An antibody Fv against a bacterial DUF5615 domain-containing protein

The surface covered by the starting antibody is the exposed side of one helix, where charged side chains surround a tryptophan, together with a hydrophobic patch on a second helix. Every structure here is computed, and every verdict on binding is inferred from those models rather than measured.

Target: MRFLLDEDVHVKLIDWLKEAGHDAIRVPSGFKNGQVIGLARTESRVLITRDKDFSNRFMYPPEKSAGVVVLSIHPPQLDKLISALTLLLEKLPSEKDFSGKLIILQEQGYRLLS

Starting Fv: VH: QVQLVQSGAEVKKPGSSVKVSCKASGGAIIKHKISWVRQAPGQGLEWMGWIRLYFGLTNYAQKFQGRVIITADESSNTAYMELNSLKSEDTAVYYCAKSFLEKDKKRKTPILYALDIWGQGTMVTVSS VL: DIVLTQTPLSLPVSLGDQASISCRSSQSLLASNGNNYLHWYLQKPGQSPKLLIYKASDRFSGVPDRFSGSGSGTDFTLKISRVEAEDLGVYFCSQSVFWTSETFGAGTKLELK

Folding the sequences together gives this model.
């Protein structure tokens, strides 16, 4: 799958996604939320972020995107992030499972919104 | 070229524990997934678990969950497998092995494949 | 858990014979990246296993071209075009789906008649 990682995501998560065979890039430094979601839409990438502002459906409509995953794992430990993402990708294995979706990812599971 | 050298053979009593070491040379252990595989006499290969130190991840086979502890120490470039509450059925040769890394030229990403380098094995005998 | 079923469990041959070993998986090993995470190992008596074939069909460095792998998804085959004495031993198929468990088949013993 193709991912875009927001600046607030653990720095080693991109390495894990790449080792898993995914096409992952990070948001350029200093991008504002409008630029972040704009890049995700233009590149057709699933956005991964810790910023819960992206769960605002009026500001960032999920139907226009390849998918948005908002991380809700506190504290954001790498092993917990990887374990949660691994389970998510096992249950939602294709790009069409993410397209137009807003997903809240928690340590114990996920919530599919929209 | 990475090489894996394991600790020597051990004789243990039922109910005790064993800790087998796997020292890497020719490359840093933090860069690799290290798997532990055992083989009872006359039997096939049995995966026990792996460690990926860079990510702080371990994964264990369900059969060994709660009895096996896999660790690694970057400073000594050594992985360890500890098996607790030993039974006679745990008599086996214990192997460590590393995953093969091949970069996908199109994506410039490392992809982990099969176990290309194996340690020499460590015989653990559990008898009364 | 993914189960790998090898057939036959024992394969008696004469030197120079063609040999064929099957591995069937309970789940597809074809990942979304187009790779099959199915591998073949040879274990000679008293030795550690050695990698022969990875990604179903790719020969590992130094492996003779008389070894070939084929298949995709759930059904895989290892072929030896002309068996030599050094090829005798136990052949294992294995799966290594990324970041999950690793599994081995029960093995196929290639032995002289």
């Amino acid at each position: 799958m193709r991912f875009l990682l927001d600046e607030d995501v653990h720095v080693k998560l991109i390495d894990w996604l790449k080792e898993a065979g995914h096409d992952a890039i990070r948001v350029p430094s200093g991008f504002k939320n409008g630029q972040v979601i704009g890049l995700a839409r233009t590149e057709s990438r699933v956005l991964i972020t810790r910023d819960k502002d992206f769960s605002n459906r009026f500001m960032y409509p999920p139907e226009k995107s390849a998918g948005v995953v908002v991380l809700s794992i506190h504290p954001p430990q790498l092993d917990k992030l990887i374990s949660a993402l691994t389970l998510l990708l096992e249950k939602l294995p294709s790009e069409k499972d993410f397209s137009g979706k807003l997903i809240i990812l928690q340590e114990q599971g996920y919530r599919l919104l929209s | 070229q990475v090489q894996l050298v394991q600790s020597g053979a051990e004789v243990k009593k039922p109910g005790s524990s064993v800790k087998v070491s796997c020292k890497a040379s020719g490359g840093a252990i933090i860069k690799h997934k290290i798997s532990w595989v055992r083989q009872a006499p006359g039997q096939g290969l049995e995966w026990m678990g792996w460690i990926r130190l860079y990510f702080g991840l371990t994964n264990y086979a369900q059969k060994f969950q709660g009895r096996v502890i896999i660790t690694a120490d970057e400073s000594s470039n050594t992985a360890y497998m500890e098996l607790n509450s030993l039974k006679s059925e745990d008599t086996a040769v214990y192997y460590c092995a590393k995953s093969f890394l091949e970069k996908d030229k199109k994506r410039k990403t490392p992809i982990l494949y099969a176990l290309d380098i194996w340690g020499q094995g460590t015989m653990v005998t559990v008898s009364s | 858990d993914i189960v790998l079923t090898q057939t036959p469990l024992s394969l008696p041959v004469s030197l120079g014979d063609q040999a064929s070993i099957s591995c069937r998986s309970s789940q597809s090993l074809l990942a979304s990246n187009g790779n099959n995470y199915l591998h073949w190992y040879l274990q000679k008596p008293g030795q550690s296993p050695k990698l022969l074939i990875y990604k179903a069909s790719d020969r590992f460095s130094g492996v003779p071209d008389r070894f070939s792998g084929s298949g995709s998804g759930t059904d895989f085959t290892l072929k030896i075009s002309r068996v030599e004495a050094e090829d005798l031993g136990v052949y294992f198929c294995s799966q290594s789906v990324f970041w999950t468990s690793e599994t081995f088949g029960a093995g196929t013993k290639l032995e002289l008649k």

Residues are numbered sequentially along each chain. Binder residues carry VH or VL, and the rest belong to the target. Each mutant is built on the current lead and compared with it.

Could VH L112H with VL F98P boost binding to the target?

Prediction: Yes, it likely boosts binding greatly. In CDR-H3, VH L112 only grazes E19, whereas histidine lies against that glutamate and hydrogen-bonds to it. In CDR-L3, VL F98 has no lasting contact, but the compact proline rests on A20. VL W99 gains a hydrogen bond to the W16 backbone, while VH L57 loses D79. The credit cannot be divided here, and both substitutions are carried forward.

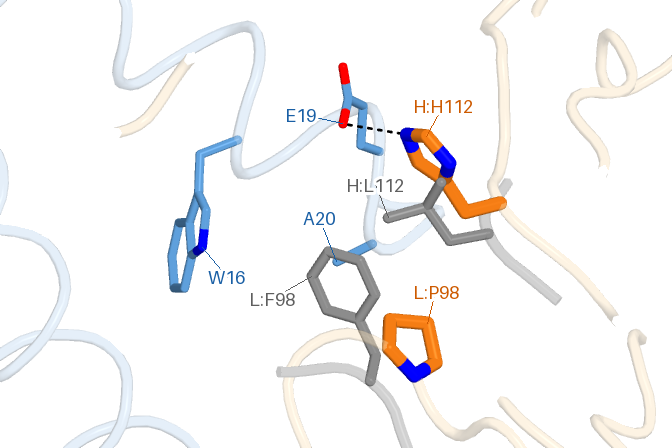
VL F98P and VH L112H near W16, E19 and A20, with old side chains gray, new ones orange and target residues blue. Dashes in these pictures mark polar contacts in a single prediction; the discussion ignores those that don't recur across predictions.

Is the CDR-H2 pair VH Y54F and VH F55Y affinity-enhancing, affinity-reducing or affinity-neutral?

Prediction: Affinity-reducing. VH Y54 lies against K12 and D15, hydrogen-bonding to D15 and, through backbone, to K12. Phenylalanine keeps only the K12 contacts. VH Y55 adds hydrogen bonds to E19 and the W16 backbone and trades I82 for L78. VH L57 regains D79, and VL S32 and VL N33 reach G21, yet these gains apparently do not compensate.

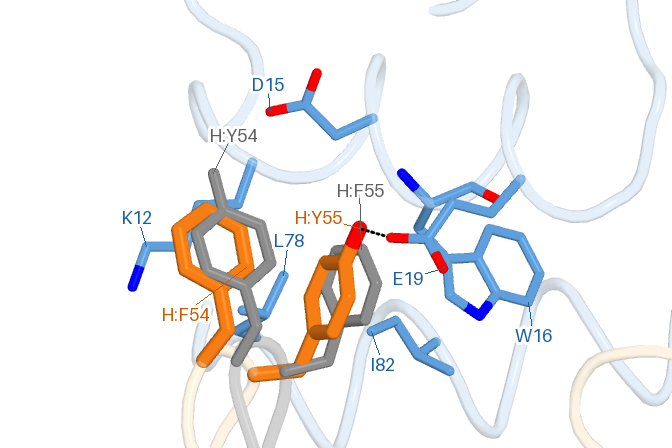
VH Y54F and VH F55Y with K12, D15, W16, E19, L78 and I82.

Would VH Y54F alone be preferred over the current lead?

Prediction: No, the lead is expected to bind better. Removing just the hydroxyl costs both the hydrogen bond and the packing with D15, while the K12 contacts remain. This suggests that the aspartate needs a donor, which a bare aromatic ring cannot supply.

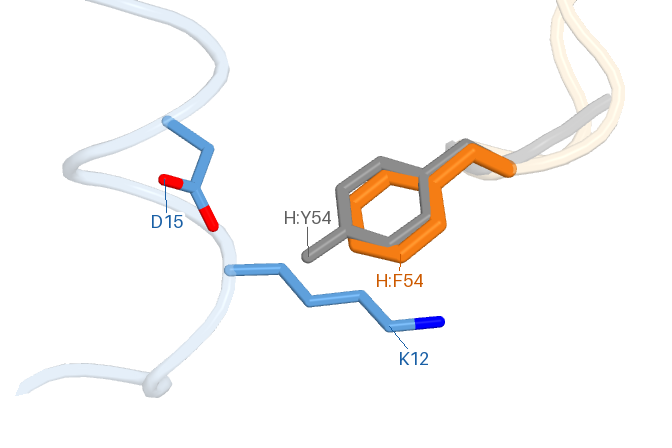
VH Y54F beside K12 and D15.

Does binding survive VH I111S intact?

Prediction: Yes, it stays about level. This CDR-H3 isoleucine only brushes K18, E19 and G21, and serine is similarly loose against E19, A20 and G21. The hydrophobic bulk seems to contribute little. The lead keeps its isoleucine.

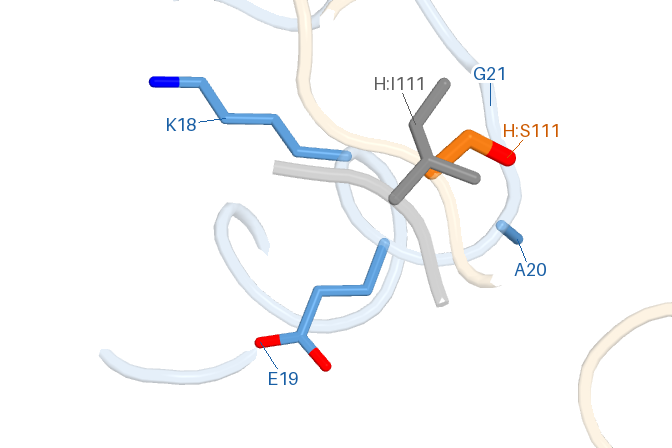
VH I111S near K18, E19, A20 and G21.

Does VH T109E with VH H112Y raise, lower or preserve binding?

Prediction: It likely lowers it. In CDR-H3, VH T109 rests on K18 and VH H112 hydrogen-bonds to E19, but neither replacement holds a consistent contact. Glutamate forms no salt bridge with the lysine, and tyrosine may be too long to take over from histidine. Either change could be responsible.

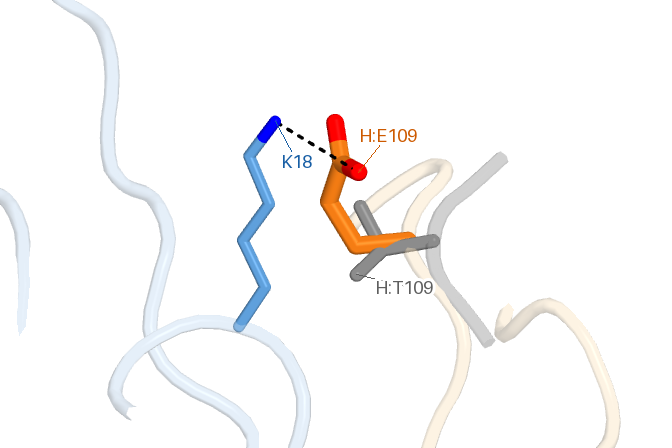
VH T109E beside K18.

Could VH P110S strengthen the hold on the target?

Prediction: Yes, it likely does. The CDR-H3 proline hardly meets K18 and E19. Serine packs against K18 and forms backbone-to-backbone hydrogen bonds with both residues. Proline lacks an amide hydrogen and restricts the chain, so replacing it plausibly lets the loop pair with carbonyls exposed at the end of the helix. The substitution joins the lead.

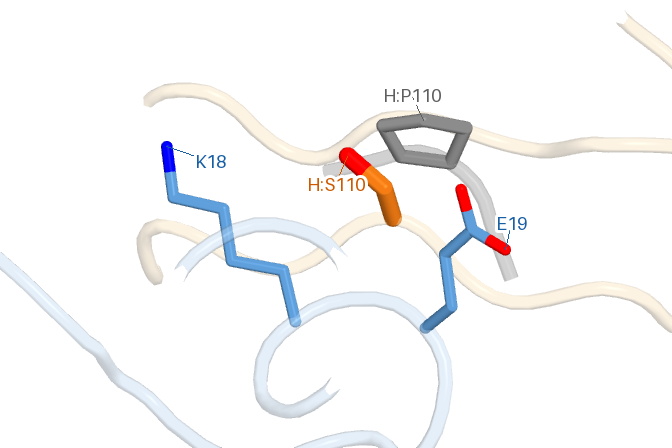
VH P110S with K18 and E19.

How should VL P98H be classed: affinity-enhancing, affinity-reducing or affinity-neutral?

Prediction: Strongly affinity-reducing. Histidine gives up the proline's contact with A20, and neighbouring VL W99 loses its hydrogen bond to the W16 backbone, though VH L57 picks up D79. The result resembles the original phenylalanine, suggesting that proline both fits against the alanine and shapes CDR-L3 to position the tryptophan.

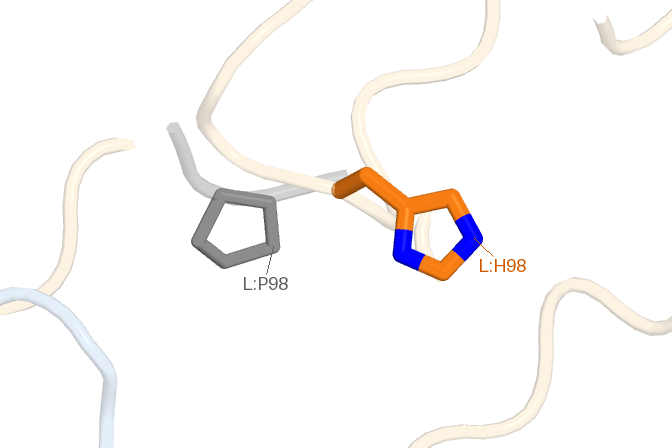
VL P98H, with the old binder laid onto the new pose and no target residue close enough to draw.

Would the VH Y54E mutant be favored over the current lead?

Prediction: No, the lead is modelled as the better binder. Glutamate touches K12 and forms a salt bridge with it, but loses the backbone hydrogen bond and all contact with D15, which may repel it. The pose shifts: VH F55 leaves D15 and E19, and VH I111 leaves G21. New contacts from VH L57 to D79, VH R107 to K18 and VL S32 to G21 apparently fall short of replacing them.

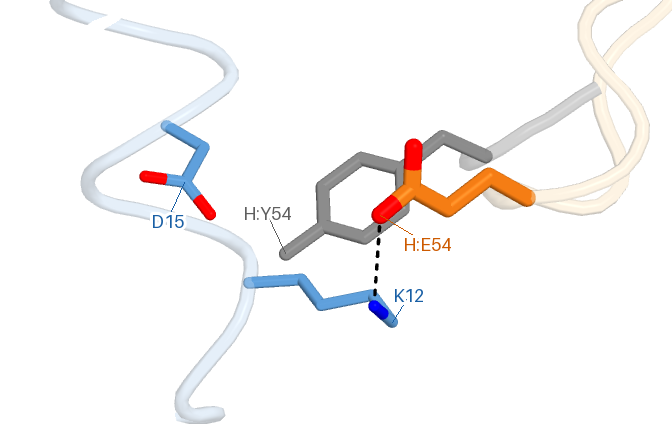
VH Y54E beside K12 and D15.

Does binding come through VH R52H with VH I111K intact?

Prediction: No, it likely weakens sharply. In the lead, VH R52 of CDR-H2 forms a salt bridge with E19, and VH I111 now rests on G21. The mutant cannot be placed reliably on the target, so its contacts are unknown. A shorter, mostly neutral histidine would be a poor stand-in for the arginine, but the lysine may also be to blame.

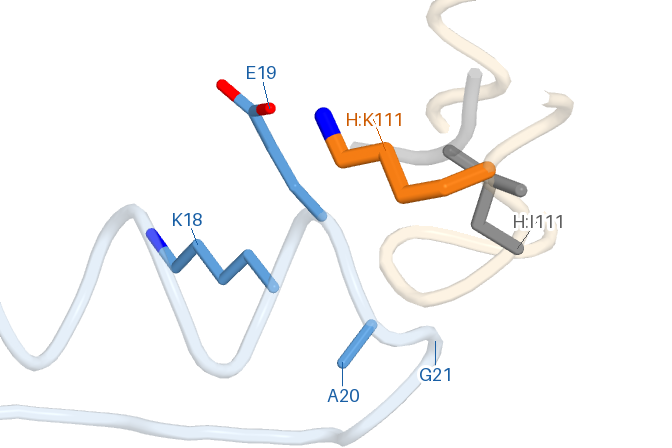
VH I111K near K18, E19, A20 and G21.

Is binding raised, lowered or preserved by VH Y54R with VL P98Q?

Prediction: It is expected to fall a long way. Arginine abandons K12 and D15 for a salt bridge with E19, and glutamine loses the proline's seat on A20. The binder shifts, bringing VH L57 to L78, VL S32 to E90 and VL W99 to D79, while contacts of VH F55 with K12, VH L57 with I82 and VH I111 with G21 disappear. Both positions have been sensitive on their own, so both may contribute.

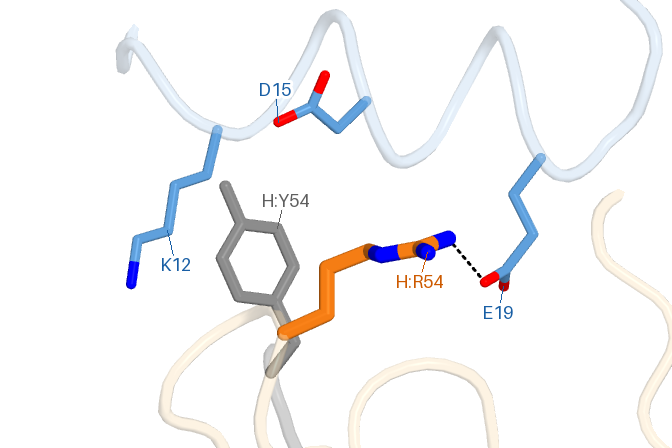
VH Y54R with K12, D15 and E19.

Could VH K108N increase affinity for the target?

Prediction: Yes, it likely increases it. This CDR-H3 lysine lies against D23 and I25, on the strand following the helix. Asparagine keeps both contacts and adds a hydrogen bond to D23 and a backbone-to-backbone one with A24. The lysine makes no salt bridge with D23, so a shorter amide that lets the loop settle against the strand seems more useful than the charge. The substitution is kept.

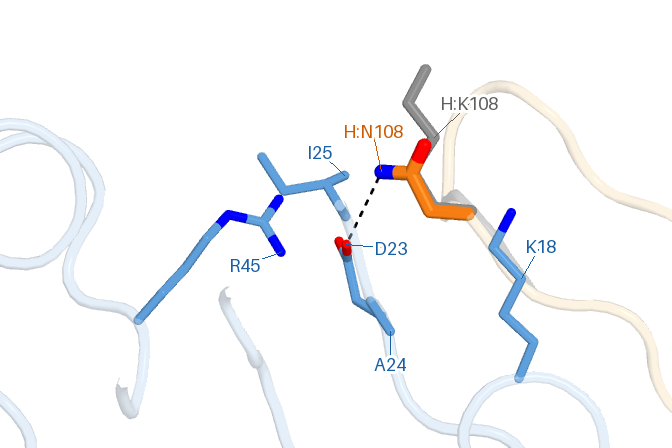
VH K108N with K18, D23, A24, I25 and R45.

Taken alone, is VH F55Y affinity-enhancing, affinity-reducing or affinity-neutral?

Prediction: Affinity-reducing. Phenylalanine sits against K12, D15, W16 and E19. Tyrosine retains all of these, touches I82, and hydrogen-bonds to E19 and the backbones of D15 and W16. The contacts do not explain the decline. One possibility is that burying the hydroxyl costs more than its bonds repay.

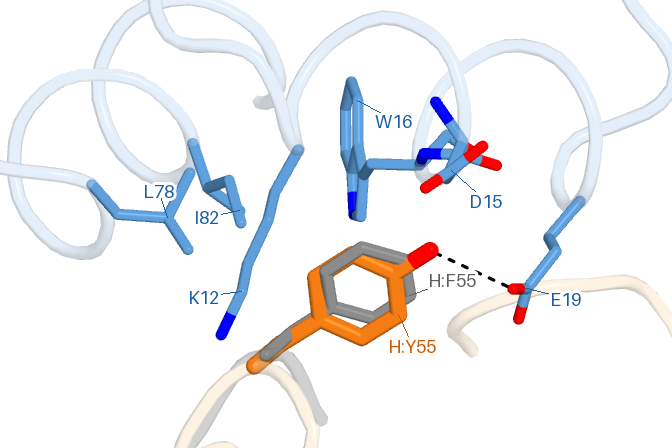
VH F55Y among K12, D15, W16, E19, L78 and I82.

Would VH Y54K be preferred to the current lead for engaging the target?

Prediction: No, the lead likely binds better. Lysine keeps the backbone hydrogen bond to K12, lies against D15 and forms a salt bridge with it, but no longer packs on K12. Among the residues tried here, only tyrosine both packs against K12 and bonds to D15, which may be its advantage.

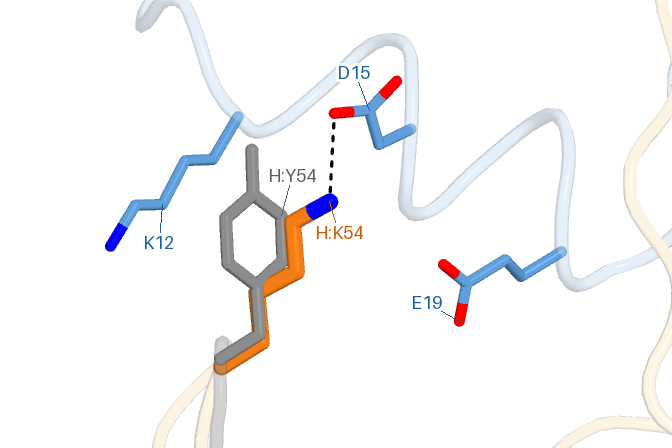
VH Y54K with K12, D15 and E19.

Does binding remain intact with VH Y54P and VH T109Y?

Prediction: No, it is expected to weaken greatly. In the lead, VH Y54 grips K12 and D15, and VH T109 now lies against G21 and H22. The mutant has no trustworthy binding pose. Proline removes the aromatic ring, the hydroxyl and the backbone amide hydrogen, while tyrosine could crowd the target's loop. Their effects cannot be separated.

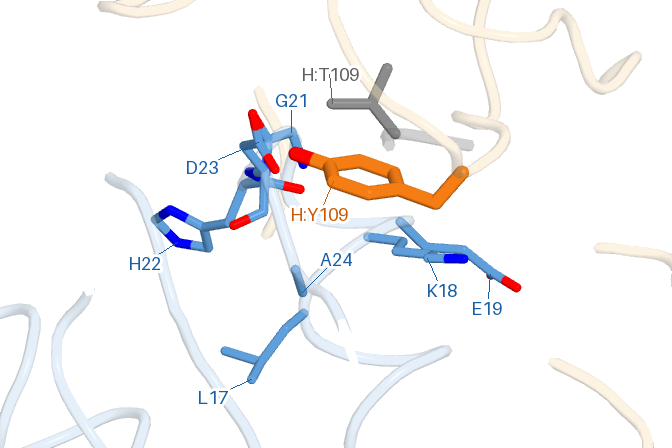
VH T109Y, laid onto the earlier design's pose, near L17, K18, E19, G21, H22, D23 and A24.

The best design overall carries VH K108N, VH P110S, VH L112H and VL F98P. It is predicted to bind far better than the starting Fv, and its interface is modelled with confidence.

Final Fv: VH: QVQLVQSGAEVKKPGSSVKVSCKASGGAIIKHKISWVRQAPGQGLEWMGWIRLYFGLTNYAQKFQGRVIITADESSNTAYMELNSLKSEDTAVYYCAKSFLEKDKKRNTSIHYALDIWGQGTMVTVSS VL: DIVLTQTPLSLPVSLGDQASISCRSSQSLLASNGNNYLHWYLQKPGQSPKLLIYKASDRFSGVPDRFSGSGSGTDFTLKISRVEAEDLGVYFCSQSVPWTSETFGAGTKLELK

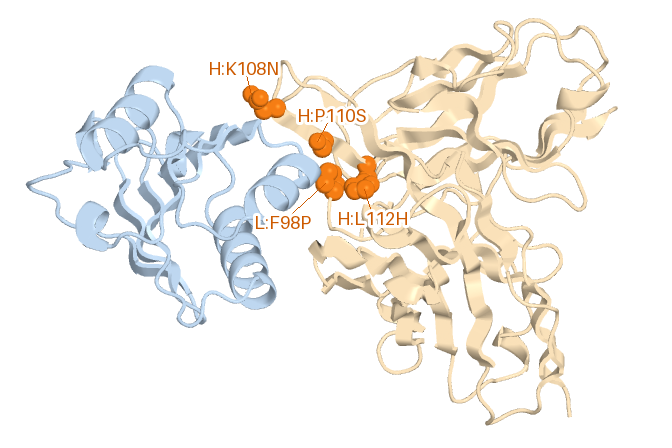
The final complex, with the target pale blue, the binder pale orange and side chains that differ from the start as orange spheres.

What does this target want from a binder?

Along the helix, the predictions favor VH Y54 spanning K12 and D15, and the nonpolar ring of VH F55 against W16 and its neighbours, with VH L57 reaching I82. E19 takes a salt bridge from VH R52 and a hydrogen bond from VH H112, though neither position is tested alone. VL P98 suits A20 and appears to set VL W99 against W16.

Where the helix ends and the strand begins, they favor small polar residues that allow backbone pairing: VH S110 at K18 and E19, and VH N108 at D23 and A24. VH T109 lies on the intervening loop, and VH position 111 tolerates serine as well as isoleucine.

They disfavor trading VH Y54 for a charge or a bare ring, adding a hydroxyl to VH F55, proline at VH position 110, and larger side chains in place of VL P98. In these models, an extra salt bridge or hydrogen bond does not by itself make a better binder.